# Designing a minibinder around a phenylalanine on ComK

A phenylalanine on a strand of ComK, a competence protein from Haploplasma modicum, offers its flat, greasy ring to an approaching binder. Our starting design is a 70-residue minibinder with an acidic tail and two helices, the second of which lies across that ring.

Target: MEERCYISNINQPKTIKSTYDLEIYQNLNYMINSSLGSTLFLENEVISYRERILYVVDYMLKLNLSNLDAYLNSVKIIFNYKYNIPVYINDKIILISIRNIKDYNNIWINYINIEKSVSINNKTNIIFKNGEKLEINRSISYLKGQEDKIINIKNYLNKLNYW

Starting design: DDDDDDDLSDEQQRRLDIETIEQALRFARNIARDMLETGDITPNKLRRVAALLRIANENMVVLLERLENQ

Co-folded model of the target and the binder:
């Protein structure tokens, strides 16, 4: 029993690919790393990839004609943000991190799918639009700070499109 | 990236592995507790618990193999 469980669980993640898969990530609630890759918790399914969550974020940006290094550098130049930078993929996929992005135990959350957040026992409980709940070790104030950064980024992008 | 692996001591790596296990188990426990409190038991919630338990098990197996090979 244990031997079959170990072998089966370790060797099944798939490689992230396809230029058409960006739309499925609109349903992403959050994602975390696993020992052999990453696990994405979407509204109605769970997807496992061989790539770590940071690579997945970079891949999503590449499908939107950018990449993580260029994105972060641009945000630093334009807004002077240095830490905890939300990653704007498009209007339906906006990723916020809970820990340092290089931390193996970081969590990426799709801000667009957050319905509300509440503080319980000094912990924040995020409630997604599909009713899924996630307890995180960040304050409600942290989430408001992320929202403020997202608004500034969106306003900047809207001004570019207007001109 | 690769340089970070060279910087971690065996003790630091074991601590990281335990943190991953703890996080996955905590998330799984919270979903199970929500199902108990609400009575709303769904295949989707069960699949999420199963995925989180799989993550914890995968990391535990790797850690165990590493400790047994020392």
């Amino acid at each position: 029993m244990e031997e079959r469980c170990y072998i089966s669980n370790i060797n099944q993640p798939k490689t992230i690919k396809s230029t058409y898969d960006l739309e499925i990530y609109q349903n992403l609630n959050y994602m975390i790393n696993s020992s052999l890759g990453s696990t994405l918790f979407l509204e109605n399914e769970v997807i496992s990839y061989r790539e770590r969550i940071l690579y997945v974020v970079d891949y999503m940006l590449k499908l939107n004609l950018s990449n993580l290094d260029a994105y972060l550098n641009s945000v630093k130049i334009i807004f002077n943000y240095k830490y905890n930078i939300p990653v704007y993929i498009n209007d339906k996929i906006i990723l916020i991190s809970i820990r340092n992005i290089k931390d193996y135990n970081n969590i990426w959350i799709n801000y667009i799918n957050i319905e509300k957040s509440v503080s319980i026992n000094n912990k924040t409980n995020i409630i997604f639009k599909n009713g899924e709940k996630l307890e995180i070790n960040r304050s409600i104030s942290y989430l408001k700070g992320q929202e403020d950064k997202i608004i500034n980024i969106k306003n900047y992008l809207n001004k570019l499109n207007y001109w | 990236d690769d340089d970070d692996d060279d910087d971690l001591s065996d003790e630091q790596q074991r601590r990281l592995d335990i943190e991953t296990i703890e996080q996955a188990l905590r998330f799984a426990r919270n979903i199970a507790r929500d199902m108990l409190e609400t009575g709303d038991i769904t295949p989707n919630k069960l699949r999420r618990v199963a995925a989180l338990l799989r993550i914890a098990n995968e990391n535990m197996v790797v850690l165990l193999e590493r400790l047994e090979n020392q």

All structures and outcomes here come from prediction, and none has been checked by experiment. Each step applies several swaps to the best design so far and is compared with it.

## Helix 2 along the strands

Step 1 is A51M/R54L. The binder's A51 rests on that ring, the target's F41, while R54 has no regular partner. The variant ranks far worse, and the model cannot place it reliably. Methionine may be too long for alanine's spot, though R54L could share the blame.

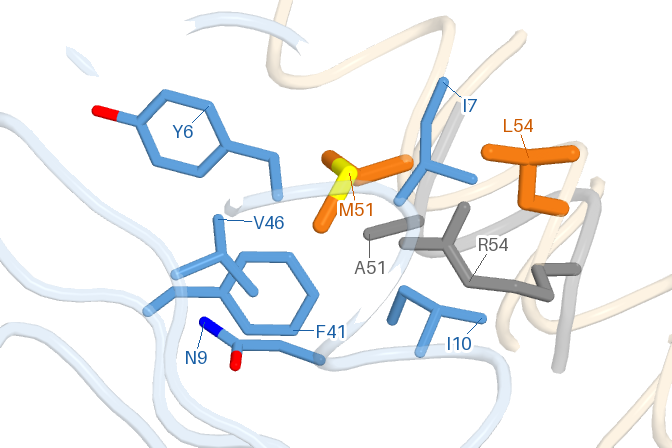
A51M/R54L near the target's I10, F41 and V46, with old side chains gray, new ones orange and target residues blue. In every panel, a dashed line is a polar contact in that particular model; some don't hold up in repeat predictions, and the text doesn't count them.

In step 2, E58L/V61Y replaces a hydrogen-bond partner of the target's S35 and a valine that makes no lasting contact. It scores below the start. L58 reaches ComK's L36 and Y61 finds nothing, so the greasy contact may be poor compensation for the hydrogen bond.

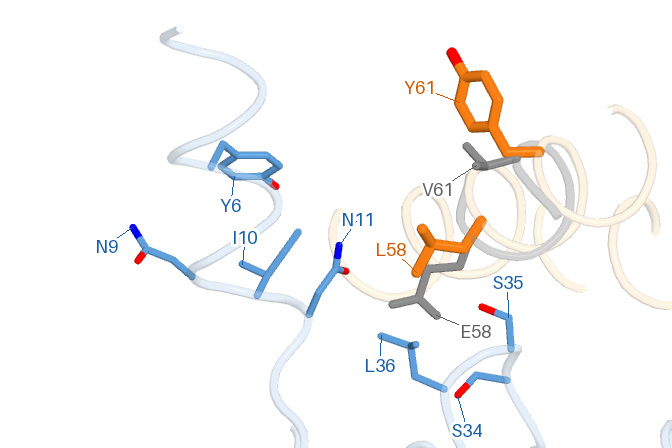
E58L/V61Y with the target's S34, S35 and L36.

## Helix 1 and the target's loops

Step 3 tries E19Q/T20F/Q23Y. On the target, E19 forms a salt bridge with R99, T20 touches Y104, both hydrogen-bond to N105, and Q23 leans on I107. The change is expected to reduce affinity sharply. No dependable complex emerges, perhaps because two new rings crowd the loop just as a charge pair disappears.

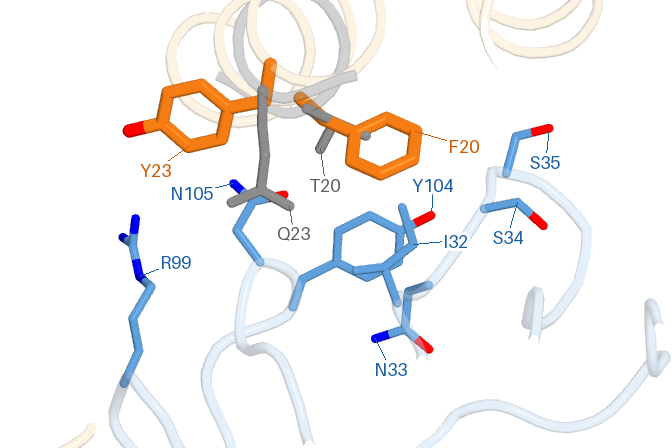
T20F/Q23Y laid onto the earlier pose, near the target's R99, Y104 and N105.

Step 4, D5P/T20G/N44L, changes a free tail residue, the same threonine, and an asparagine that meets ComK's N44 and the backbone of its E43. This ranks far better and becomes the best design so far. P5 lies against the target's K102, L44 against its N44 and E45, and G20 only grazes N105. Glycine may let helix 1 settle closer, but no swap is tested alone.

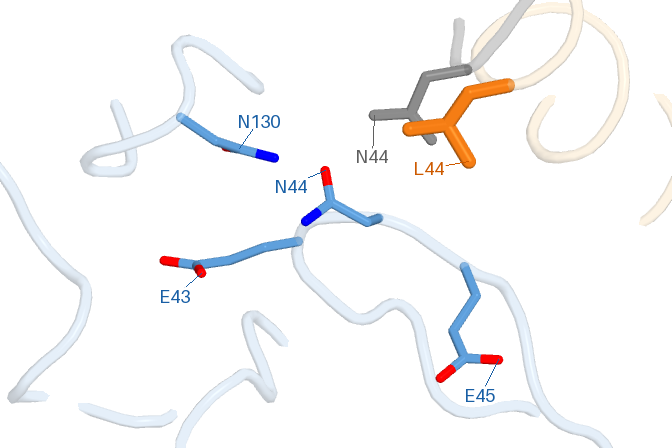
The binder's N44L beside the target's E43, N44 and E45.

## Around the phenylalanine

Step 5 brings L16Q/L52Y/L64M. L16 bonds through its backbone to the target's N105, L52 touches F41, and L64 is off the interface. The result scores far below the best design so far. Y52 adds contacts with ComK's Y30 and I32, but the binder's F27 loses Y30 and its Q23 loses I107. The tyrosine may be nudging helix 1 aside.

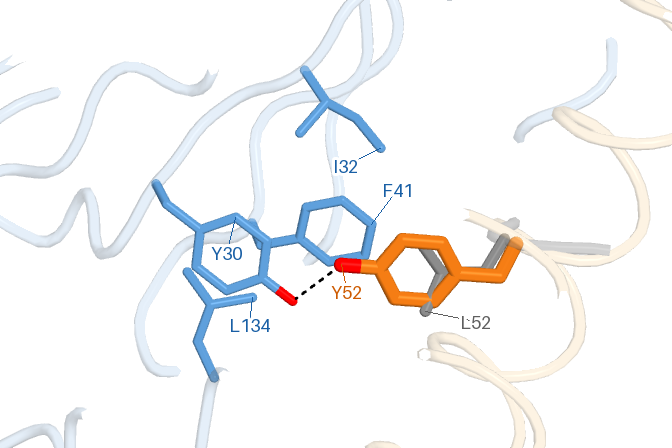
L52Y among the target's Y30, I32, F41 and L134.

In step 6, R48H/A51V alters two residues that touch F41. R48 also pairs with the target's E132 and bonds to the backbone of L42 and E43. Predicted affinity falls steeply. V51 gains ComK's I10 and V46, but H48 keeps only F41, probably because histidine is too short and too rarely charged to replace arginine.

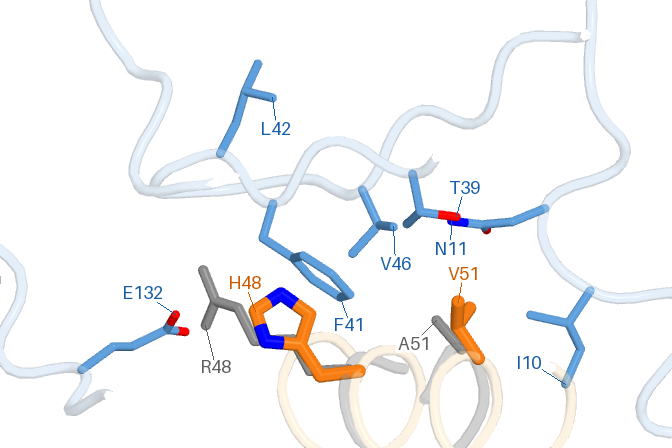
R48H/A51V with the target's F41, L42, V46 and E132.

Step 7, F27N/R48K, swaps that arginine again, along with a ring nestled against the target's Y30, I107 and L134. It ranks better and is carried forward. K48 keeps F41, the E132 salt bridge and the L42 bond, and adds V46. N27 hydrogen-bonds to the backbone of ComK's E135, suggesting that this stretch of strand welcomes a polar partner.

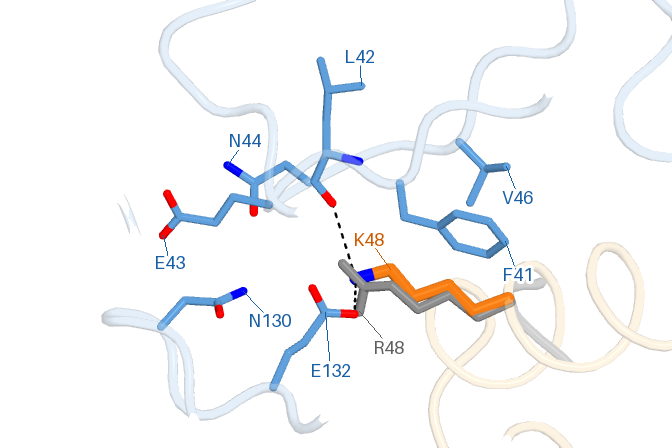
R48K near the target's F41, L42, V46 and E132.

## The tail and the sides of the helices

Step 8 is L8W/Q23L/A24K, and of the old residues only Q23 has a regular contact, with the target's I107. The trio is expected to enhance affinity, so it stays. W8 meets ComK's D103, L23 its N137 and K24 its I32, while the binder's D4 gains a salt bridge to K102. A broader contact surface is a plausible reason.

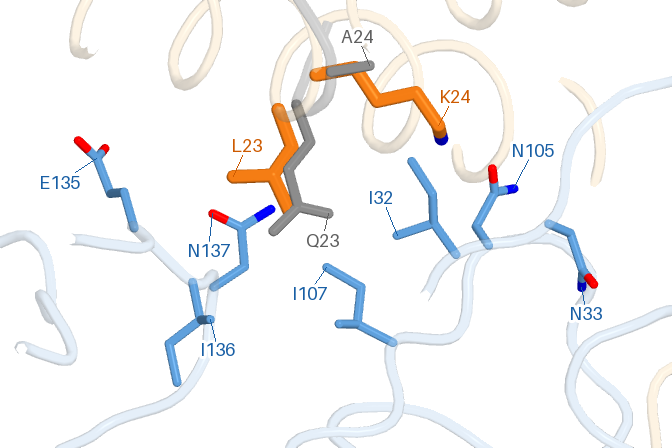
Q23L/A24K with the target's I32, I107 and N137.

Step 9, D7N/A32I/A50G, changes three binder residues with no hold on ComK. It ranks about level and is not kept. The replacements find no partners either.

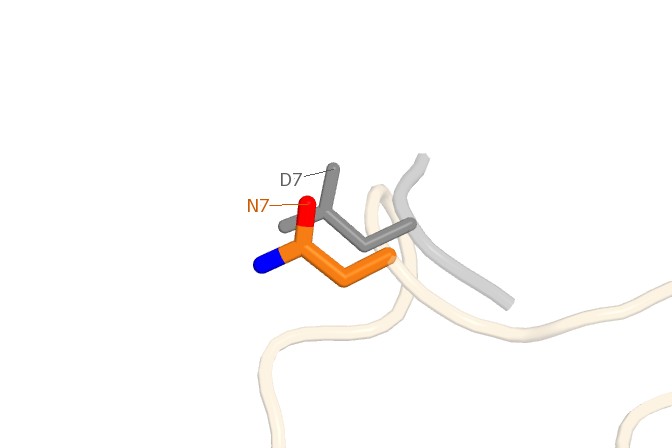
D7N, with no target residue close enough to draw.

Step 10 repeats one of those swaps in D7N/P43A, where P43 is also away from the target. The design scores much the same and is set aside. Both positions stay out of contact, which likely explains their tolerance.

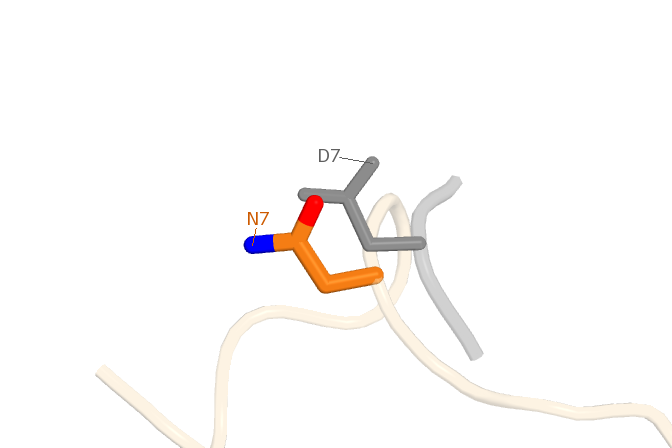
D7N in this variant, with no target residue near enough to show.

## The strand at E135 and its neighbors

Step 11 tries R26P/N27V/E58Q. R26 pairs with the target's E135 and hydrogen-bonds to N137, N27 holds the E135 backbone, and E58 bonds to S35. The variant ranks far worse. Q58 preserves its bonds, but P26 and V27 make only nonpolar contacts, with ComK's E135 and L134. The lost polar bonds are likely culprits, and proline may also bend the helix.

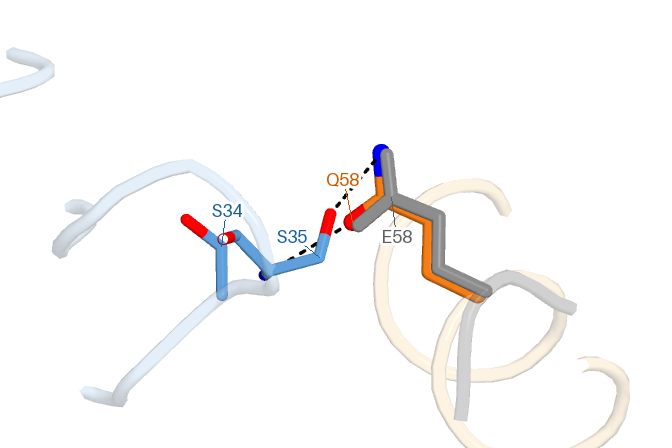
E58Q beside the target's S34 and S35.

In step 12, D1E/N27F/R54E touches a salt bridge to the target's R138, the bond to the E135 backbone, and an arginine that merely brushes ComK. It scores below the best design so far. E1 shifts to the target's Y83, E54 bonds to N11, and F27 regains its hydrophobic neighbors. Those seem not to repay the lost backbone bond and salt bridges, including R26's to E135.

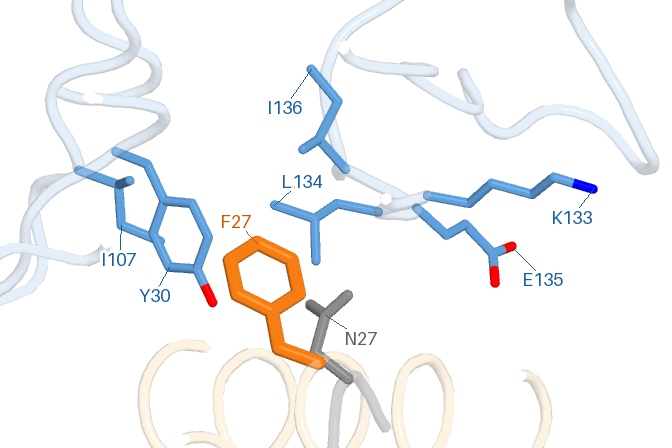
N27F among the target's Y30, I107, L134 and I136.

Step 13 is G20T/R26T/R54Y. G20 skims the target's N105, R26 grips E135 and N137, and R54 is marginal. A large drop in affinity is predicted. Y54 reaches ComK's I10 and N11, but T26 hardly meets E135. T20 presses on N105, and the binder's E19 loses R99, consistent with a need for room at position 20.

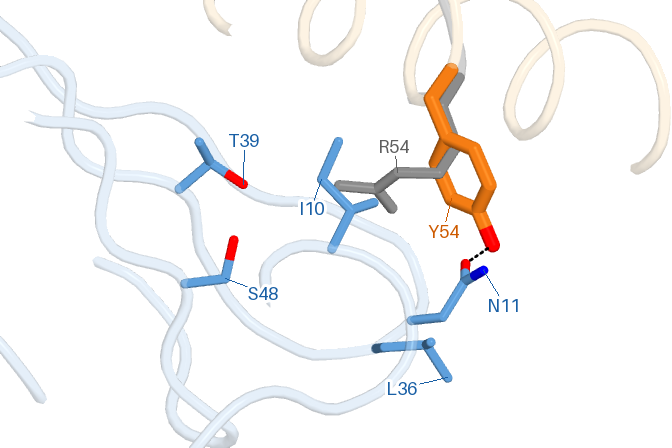
R54Y near the target's I10, N11 and T39.

## The loop from R99 to N105

Step 14, D4E/P5I, changes the tail where D4 pairs with the target's K102 and P5 touches N100 and K102. It ranks about the same and is not adopted. Neither new residue keeps a contact, so these tail interactions may be worth little.

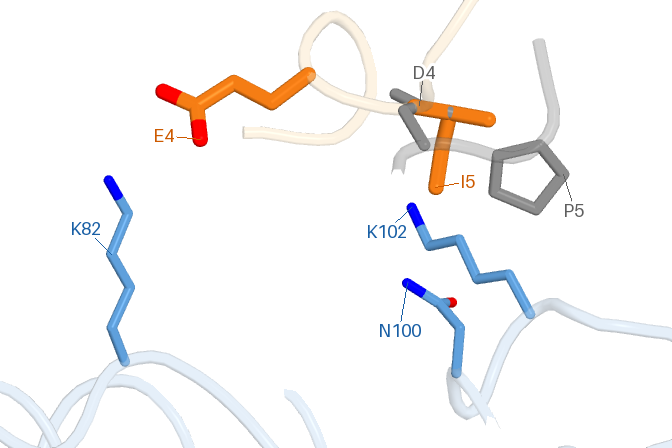
D4E/P5I near the target's N100 and K102, with the old binder laid onto the new pose.

Step 15 makes D4M/L44E/E58N, at residues that contact the target's K102, its N44 and E45, and its S35, respectively. This is expected to reduce affinity. M4 lies along ComK's N100 and K102 and N58 still bonds to S35, but E44 nearly loses touch. Repulsion from the target's acidic E43 and E45 could be responsible.

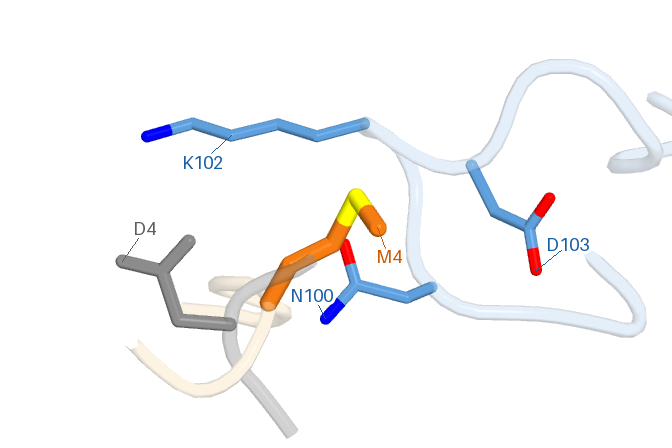
D4M with the target's N100 and K102.

In step 16, L23E/R26K/R54E replaces two partners of the target's N137, one of them also paired with E135, plus the marginal R54. The design ranks worse. E23 gains a salt bridge to ComK's R99 and K26 keeps the one to E135, yet neither holds N137, and the binder's N30 loses E135. Charge pairing alone is apparently not enough.

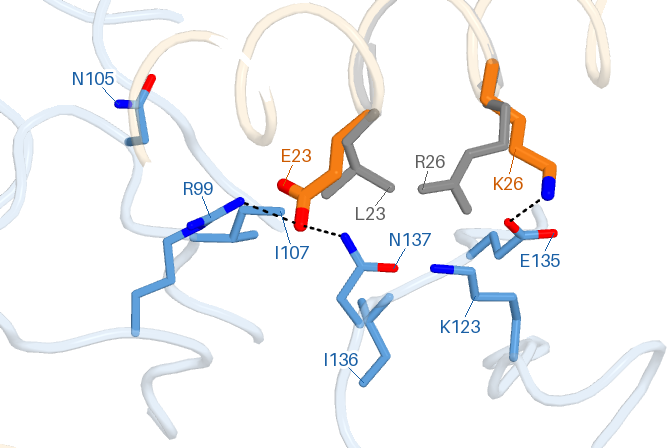
L23E/R26K near the target's R99, E135 and N137.

Step 17 is L16V/N59D. L16 touches the target's R99 and bonds through its backbone to N105, while N59 hydrogen-bonds to Y104. It scores above the best design so far and takes its place. V16 sits against N105, D59 keeps Y104, and the binder's D2 gains R99 and N100. Aspartate may accept the tyrosine's hydrogen bond more strongly, but the contacts do not settle which swap helps.

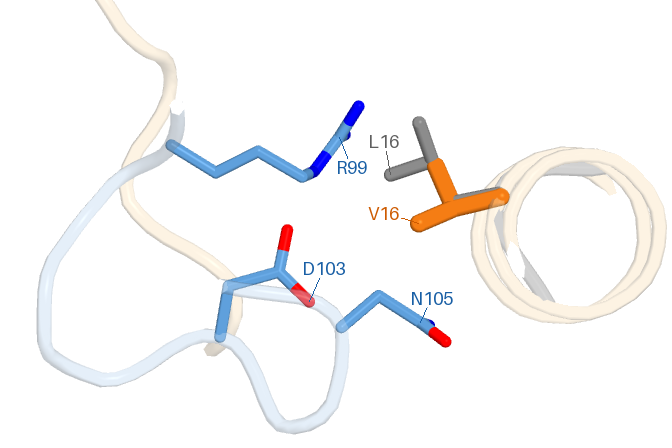
L16V beside the target's R99, D103 and N105.

Step 18, D2E/V16A, alters that valine and an aspartate touching the target's R99, N100 and R138. Predicted affinity is essentially unchanged, and the swaps are dropped. E2 loses those contacts and A16 makes a backbone bond to N105, again hinting that individual tail contacts are dispensable.

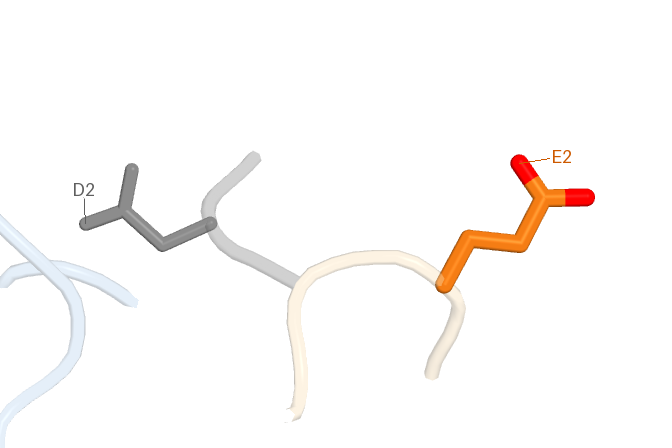
D2E with the old binder laid onto the new pose and no target residue close enough to draw.

## What ComK wants from a binder

The best design overall carries the swaps from steps 4, 7, 8 and 17. It ranks far better than the start, with a confidently predicted interface.

Final design: DDDDPDDWSDEQQRRVDIEGIELKLRNARNIARDMLETGDITPLKLRKVAALLRIANEDMVVLLERLENQ

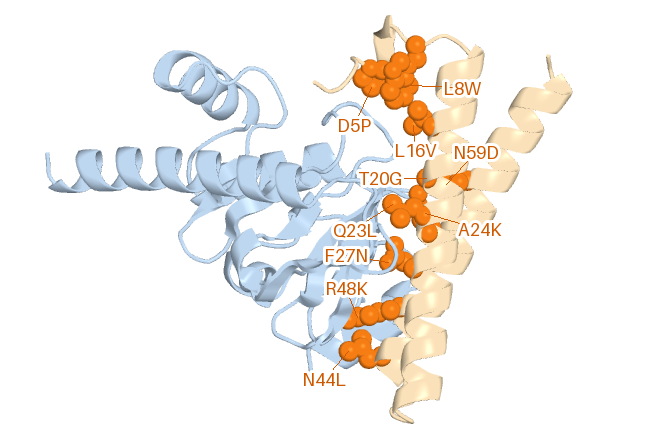
The final complex, with ComK pale blue, the binder pale orange and side chains that differ from the start as orange spheres.

Because swaps came in groups, these preferences are inferences. Around the target's F41, the predictions favor a small alanine at binder position 51, leucine at 52, and a long, positive side chain at 48 that reaches ComK's E132. Nearby, leucine suits binder position 44.

At the target's E135 and N137, they favor arginine at binder position 26, hydrogen-bonding asparagines at 27 and 30, and leucine at 23. Along the loop from R99 to N105, they favor glycine at binder position 20, glutamate at 19 and a hydrogen-bond acceptor at 59. The binder's E58 is best kept facing S35.

The predictions argue against extra bulk at binder positions 20, 51 and 52, a negative charge at 44, and trading away the polar bonds at 26, 27 and 48. The tail looks more forgiving, and its individual salt bridges seem a weak basis for choosing a design.